Designing a Minibinder for a Brochothrix DUF779 Protein

How can a small helical protein cover greasy side chains while also satisfying the polar groups between them? That is the problem posed by this site on a DUF779 domain-containing protein from Brochothrix, where aromatic and aliphatic residues lie among serines, acids and exposed backbone.

Target sequence: MKVTDEAQAFLAPILAAYEALDTICVFDSSCDCGSEHGDATHHHLSLSLEAPLPDDIVMPINGHLNVAWNKELNEKVANIIIDYNDAGLFVRQ

Starting binder, 77 residues: SSDSGYNFFAILFKKMDFEDEEEAIKLVLTLAQLAKNNKKMLERIEESLEEAAEENPLLEDALEEFKEFAEEVFAAQ

The two are predicted to dock like this:
Amino acid sequence: MKVTDEAQAFLAPILAAYEALDTICVFDSSCDCGSEHGDATHHHLSLSLEAPLPDDIVMPINGHLNVAWNKELNEKVANIIIDYNDAGLFVRQ
Amino acid sequence: SSDSGYNFFAILFKKMDFEDEEEAIKLVLTLAQLAKNNKKMLERIEESLEEAAEENPLLEDALEEFKEFAEEVFAAQ
Repeated sequence: MKVTDEAQAFLAPILAAYEALDTICVFDSSCDCGSEHGDATHHHLSLSLEAPLPDDIVMPINGHLNVAWNKELNEKVANIIIDYNDAGLFVRQ
Repeated sequence: SSDSGYNFFAILFKKMDFEDEEEAIKLVLTLAQLAKNNKKMLERIEESLEEAAEENPLLEDALEEFKEFAEEVFAAQ
């Protein structure tokens, strides 16, 4: 897993404004919505700014930022990149 | 069209546990400053904030402050 320099630069002012916040949580936001016939399920990872759950895996990125996820997601998050564009933060491979 | 699975701002406003309106305003103005030179990002923040404010009254004043900031930024250009 990586967090790009652009993503870190975007988060830094937000984390500084909210001193109690230091963690981006990665969670599975997949939905079983059926308008697309090509895929049986849509697997999506999403990001939230919140405290990790007690059993979450927590990985420090820098002195001000951690990333956290449920251990059930270990394989899904192993090679993701947290990046930044005009849409804000997003997860890519 | 929006990226529904990765709308960071929609998730941010929905999941953030604001203690009061001042915390919400602080976050929203921080985001406005970050996005001040990015009209697409400003529009996405506003859209997500409008949706969230329908369900969370703590975001109503923050939405108004965001709109005032965005107008001042565009007027300064």

All structures here are predicted, and every verdict on binding is computed from them rather than measured. Each variant adds swaps to the working design, the best binder so far, and is compared with it. Swaps always name binder residues, and when several come together, the outcome belongs to the set.

What does D3L+F8M+A24E+R44K do? In the binder's first helix, F8 packs against target F10 and L89. R44 rests on target A87, A24 grazes target Y18, and D3 has no steady partner.

Result: The set is predicted to be strongly deleterious, and the starting binder remains the working design. No reliable pose emerges. Losing the ring at position 8 may remove an important hydrophobic anchor.

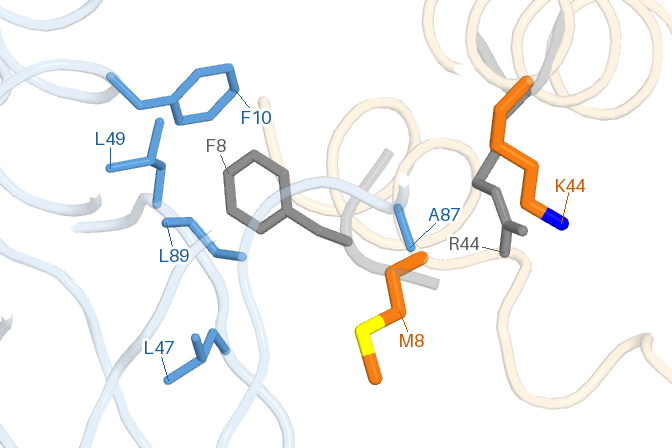
F8M and R44K on the earlier pose near target F10, A87 and L89, with old side chains gray, new ones orange and target residues blue. Each close-up shows one of several predicted models, with close polar atoms joined by dashes; the description keeps to bonds found in a majority of the models.

How does T30A+L31I+L34Q+M41L fare? T30, L31 and L34, in the second helix, cover the target helix bearing F10, P13 and I14. M41, in the third, touches target Y84 and D86.

Result: This variant is predicted to be beneficial and becomes the working design. The pose shifts. A30 and I31 meet target I14, Q34 keeps the leucine's partners, and L41 lies on target Y84 and G88. Binder F8 leaves target F10 and gains I24 and L47, so the swaps may help by reseating that ring.

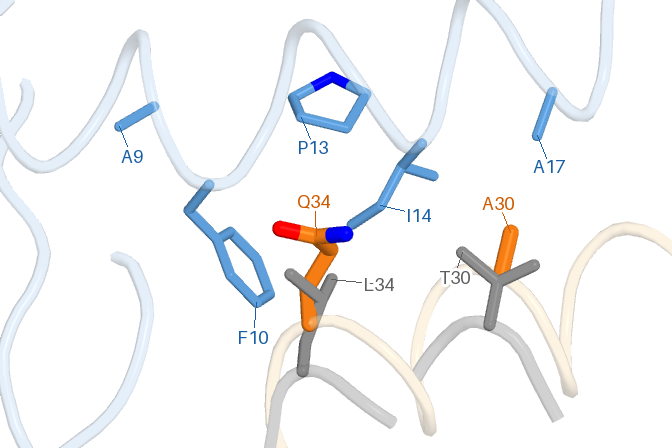
L34Q and T30A beside target F10, P13 and I14.

What follows from I11R+M16Q+K40F? I11 packs on target F27, loop residue M16 touches target Y18, L21 and L49, and K40 has no steady contact.

Result: The prediction is again beneficial, and all three swaps carry forward. R11 still packs on target F27 and adds a hydrogen bond to the L47 backbone. Q16 hydrogen-bonds to target Y18 and the L49 backbone, while F40 only brushes target D86. Long side chains with polar tips probably suit this strand because they can both cover surface and satisfy backbone groups.

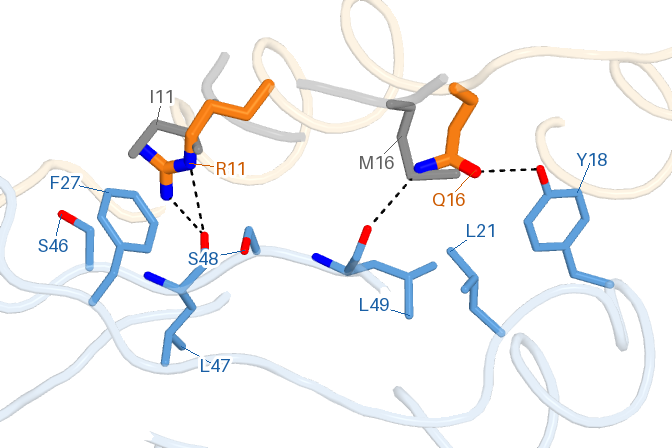
M16Q and I11R near target Y18, F27, L47 and L49.

What happens with G5L+F18I+E23W+L27W? G5 makes backbone hydrogen bonds with target A87 and L89, while binder F18, E23 and L27 surround target Y18.

Result: The change is predicted to be strongly deleterious and is dropped. There is no dependable pose to inspect, but leucine could obstruct the close backbone approach that glycine allows, and the tryptophans could crowd target Y18.

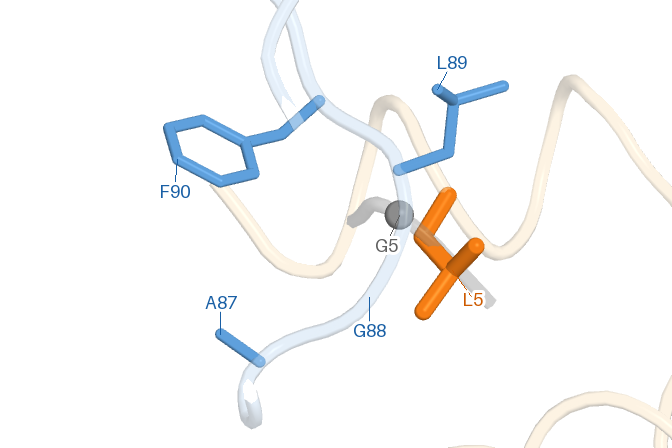
G5L beside target A87, G88, L89 and F90.

What is the effect of Y6H+F8Y+N38I+L41G? The Y6 backbone bonds to target A87, and F8 sits among target I24, L47, S48, L49 and L89. N38 hydrogen-bonds to target D86, and L41 covers target Y84 and G88.

Result: A strongly deleterious effect is predicted, with no trustworthy pose, so the working design stands. Plausible costs include a hydroxyl pushed into a greasy pocket, a lost hydrogen bond at position 38 and lost packing at 41.

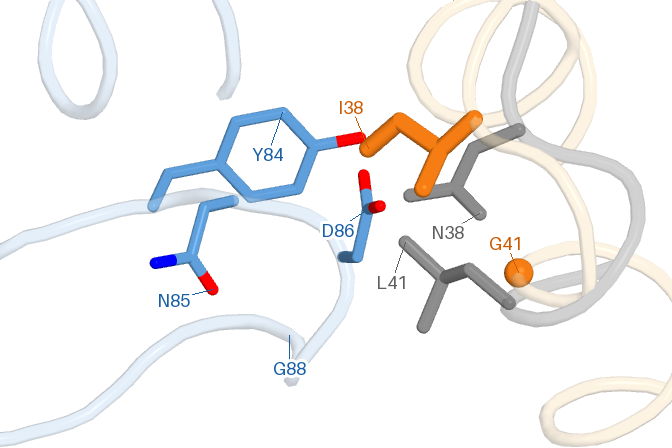
N38I and L41G on the earlier pose near target Y84, D86 and G88.

How does Y6K+F9V+A30V compare? Y6 bonds through its backbone to target A87, F9 packs on target F10, and A30 sits against target I14.

Result: These swaps are predicted to be strongly deleterious and are discarded. K6 and V9 barely reach the old partners. V30 adds target P13, but binder Q34 loses target I14. Removing two rings probably thins the packing, and valine may hold the helices apart.

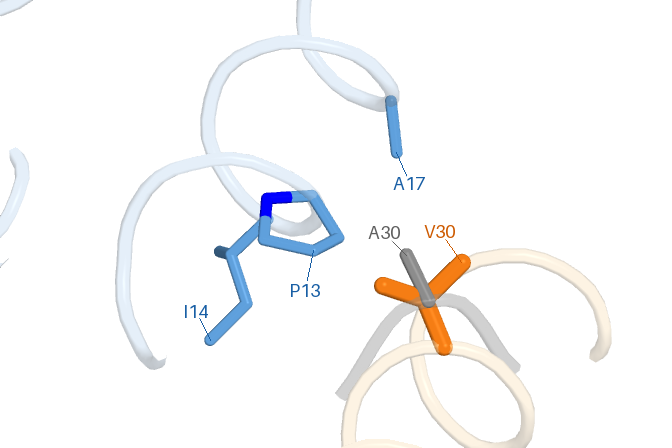
A30V beside target P13, I14 and A17.

What does D3N+F8L+A35I+L41S bring? D3 now hydrogen-bonds to target S46, and A35 grazes target F10 and Y84. F8 occupies the pocket lined by target I24 and L47, and L41 covers target Y84 and G88.

Result: The variant is rejected, being predicted to be strongly deleterious. In a shifted pose, I35 packs on target F10, but N3 and S41 have no steady partners. L8 gains a backbone bond to target L49 yet misses I24 and L47, suggesting that leucine underfills the pocket.

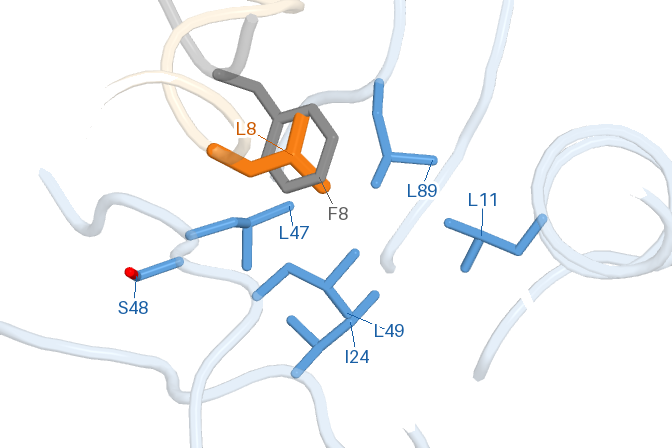
F8L among target I24, L47, L49 and L89.

What about L27F+N38S? L27, in the second helix, packs on target Y18, and loop residue N38 hydrogen-bonds to target D86.

Result: The pair is predicted to be strongly deleterious and is not kept. The new phenylalanine reaches target Y18 and L21, while S38 hardly meets D86. The pose moves, and binder G5 loses its backbone bonds. A bulkier ring may displace the binder, or serine may be too short to hold the target loop.

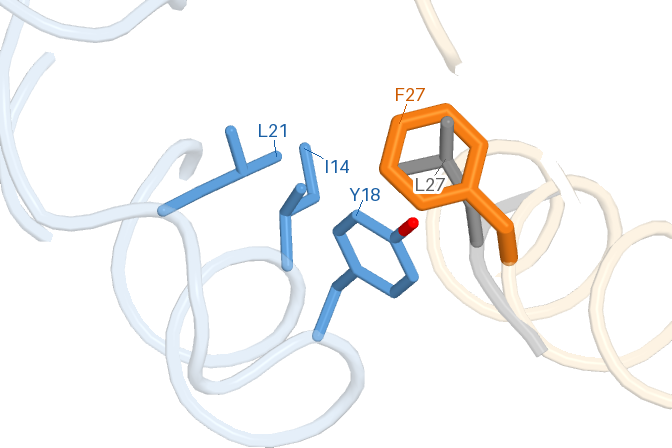
L27F near target I14, Y18 and L21.

How does the binder respond to G5P+A30I? G5 pairs with the backbone of target A87 and L89, and A30 faces target I14.

Result: The predicted effect is strongly deleterious, leaving the working design unchanged. P5 only skims target S46, and although I30 adds target P13, binder F8 loses target I24. Proline has no backbone NH to donate, which may help explain the lost pairing, and isoleucine may be too bulky here.

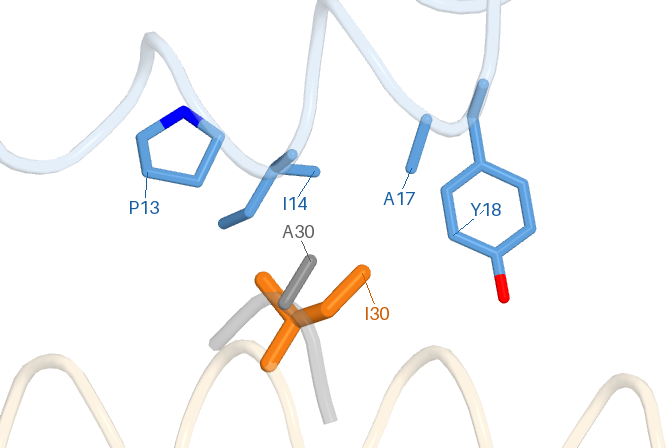
A30I beside target P13, I14, A17 and Y18.

What comes of S4E+K15R? Both lie in the first helix, where S4 has no steady contact and K15 forms a salt bridge with target E50.

Result: This pair is predicted to be beneficial and joins the working design. E4 takes over from binder D3 in hydrogen-bonding to target S46, and R15 keeps the salt bridge. Binder G5 and Y6 lose their backbone bonds to target A87, but Y6 gains packing on target D86 and G88. Glutamate's reach may let the helix settle more favorably.

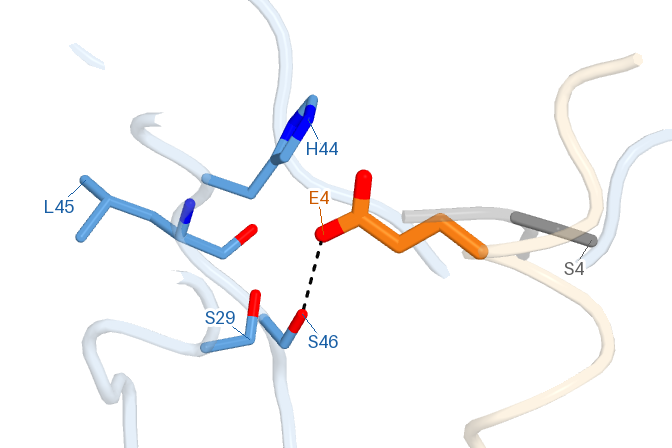
S4E near target S29, H44 and S46.

Where does G5E+L41I lead? G5 retains its backbone bond with target L89, and L41 packs on target Y84 and G88.

Result: It is predicted to be strongly deleterious and goes no further. E5 finds no steady partner, I41 moves to target D86, and the shifted pose pulls binder Y6 off that residue. Either a side chain at position 5 or branching near the backbone at 41 could spoil the fit against the target loop.

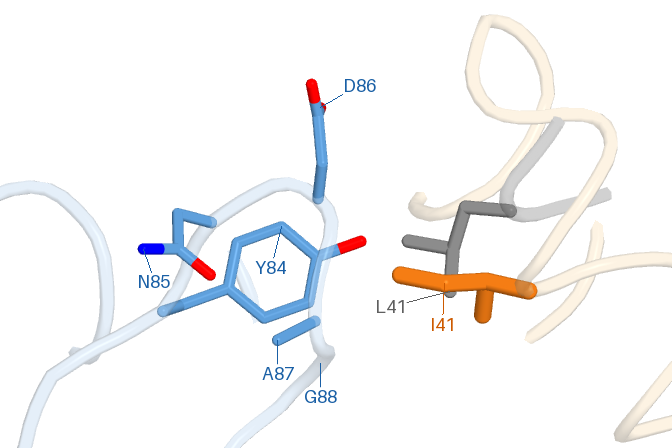
L41I beside target Y84, D86 and G88.

What does G5Q+Q16Y+K26Y+L27E change? G5 bonds to target L89, and Q16 to target Y18 and the L49 backbone. K26 grazes target A17, and L27 packs on target Y18.

Result: Strongly deleterious is the prediction, and the swaps are set aside. Q5 bonds to the target L89 backbone, but binder Y6 loses target D86 and A87. Y16 packs on target Y18 without glutamine's hydrogen bonds, Y26 still grazes A17, and E27 touches both. The lost bonds and a charge replacing leucine are likely costs.

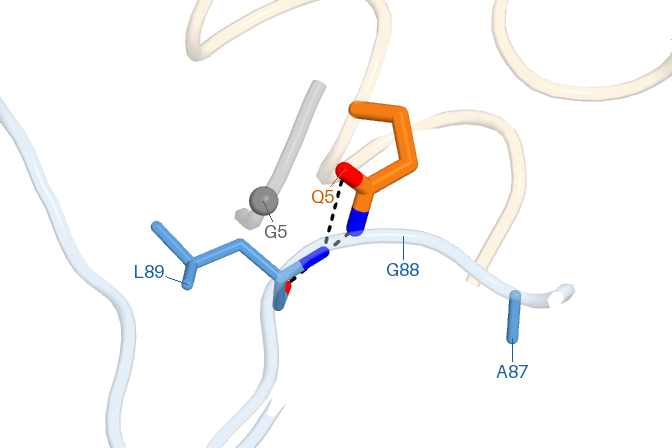
G5Q near target A87, G88 and L89, with the old binder laid onto the new pose.

How does Y6F+R11V+I31L+Q34L perform? Y6 hydrogen-bonds to the backbone of target D86, and R11 to that of target L47. I31 and Q34 pack on the target helix around I14.

Result: This more hydrophobic set is predicted to be strongly deleterious and is abandoned. No credible pose appears. Positions 31 and 34 revert to their starting leucines, while 6 and 11 lose their polar tips, probably sacrificing the bonds to target backbone.

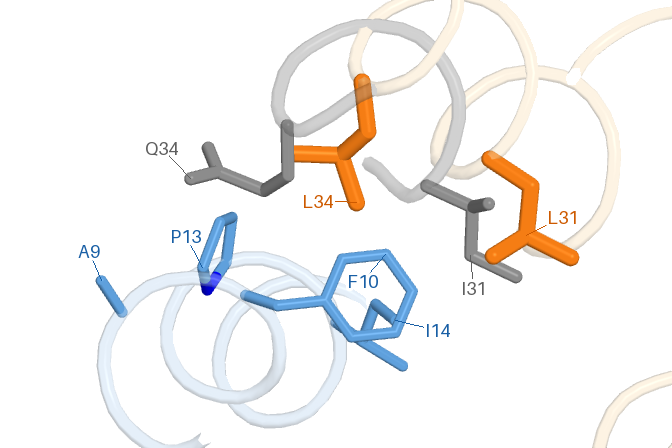
Q34L and I31L beside target F10, P13 and I14.

What is the outcome of F18E+K26R+I31L? Binder F18 packs on target Y18, K26 skims target A17, and I31 touches target I14.

Result: The working design stays, as the trio is predicted to be strongly deleterious and yields no convincing pose. Replacing a ring with a carboxylate may disrupt the packing around target Y18, though the other swaps could contribute.

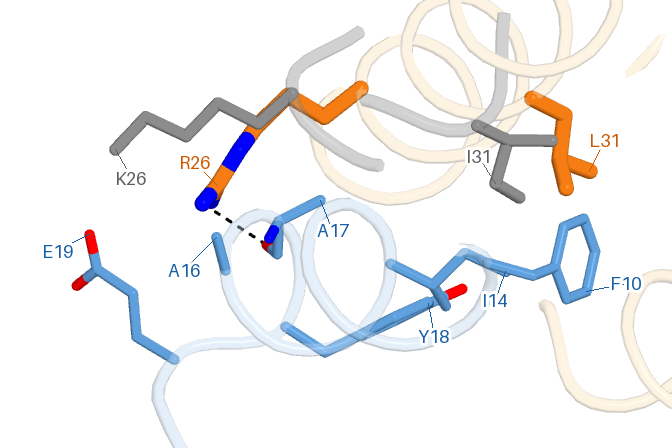
I31L and K26R near target I14, A17 and Y18.

What happens under F8E+F9G+I31V? F8 fills the pocket beside target L47 and L89, F9 meets target F10, and I31 meets target I14.

Result: The combination is predicted to be strongly deleterious and is not adopted. V31 keeps its partner, but E8 and G9 make no steady contact, and the pose shifts. A carboxylate is costly to bury and glycine offers no side chain, so the first helix probably loses its hydrophobic footing.

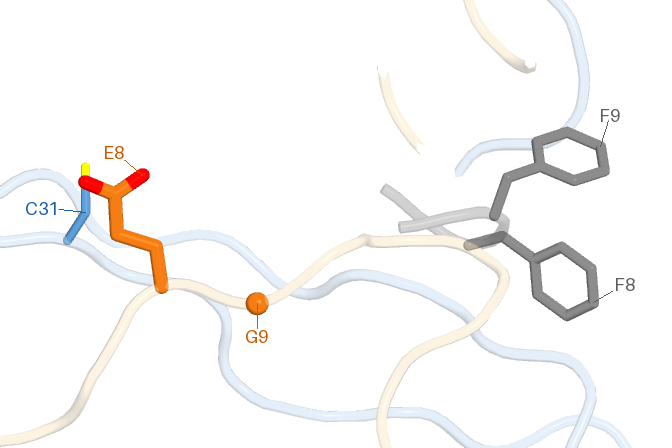
F8E and F9G with target C31, the old binder laid onto the new pose.

What does Y6F+I31M do? Y6 packs on target D86, A87 and G88 and hydrogen-bonds to the D86 backbone. I31 packs on target I14.

Result: These swaps are predicted to be strongly deleterious and are left out. M31 still touches target I14, whereas F6 has no steady contact. The tyrosine hydroxyl may be what holds the ring against the loop, although methionine's effect cannot be separated.

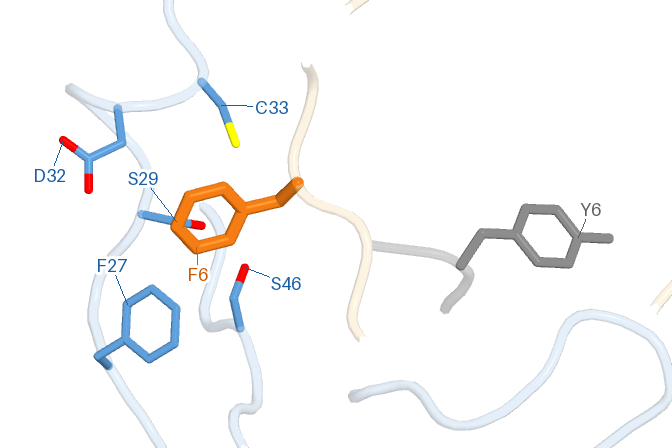
Y6F near target F27, S29 and S46, with the old binder laid onto the new pose.

The best design overall carries S4E+I11R+K15R+M16Q+T30A+L31I+L34Q+K40F+M41L and is predicted to bind far better than the start.

Final sequence: SSDEGYNFFARLFKRQDFEDEEEAIKLVLAIAQQAKNNKFLLERIEESLEEAAEENPLLEDALEEFKEFAEEVFAAQ

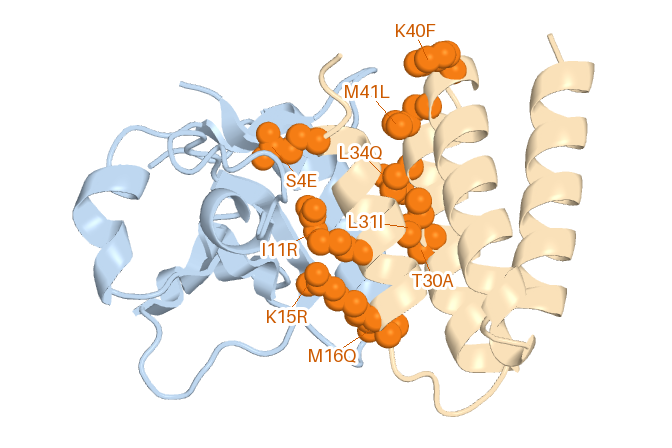
The final complex, with the target pale blue, the binder pale orange and side chains that differ from the start as orange spheres.

What does this target want? Since no swap was tested alone, the preferences are inferences. In the binder's first helix, the predictions favor glycine at 5 against the target L89 backbone, tyrosine at 6 on the D86 loop, phenylalanine at 8 in the I24, L47 and L89 pocket, and another at 9 on target F10. Along the target strand they favor long, polar-tipped side chains: binder E4 for S46, R11 for the L47 backbone, R15 for E50, and Q16 for the L49 backbone and Y18.

Elsewhere they favor binder F18 and L27 around target Y18, a small A30 with I31 and Q34 over target I14, and binder N38 and L41 at target D86 and Y84. They argue against any side chain at 5, replacing the rings at 6, 8, 9 or 18, adding bulk at 27 or 30, and trading hydrogen bonds to target backbone for more hydrophobic surface.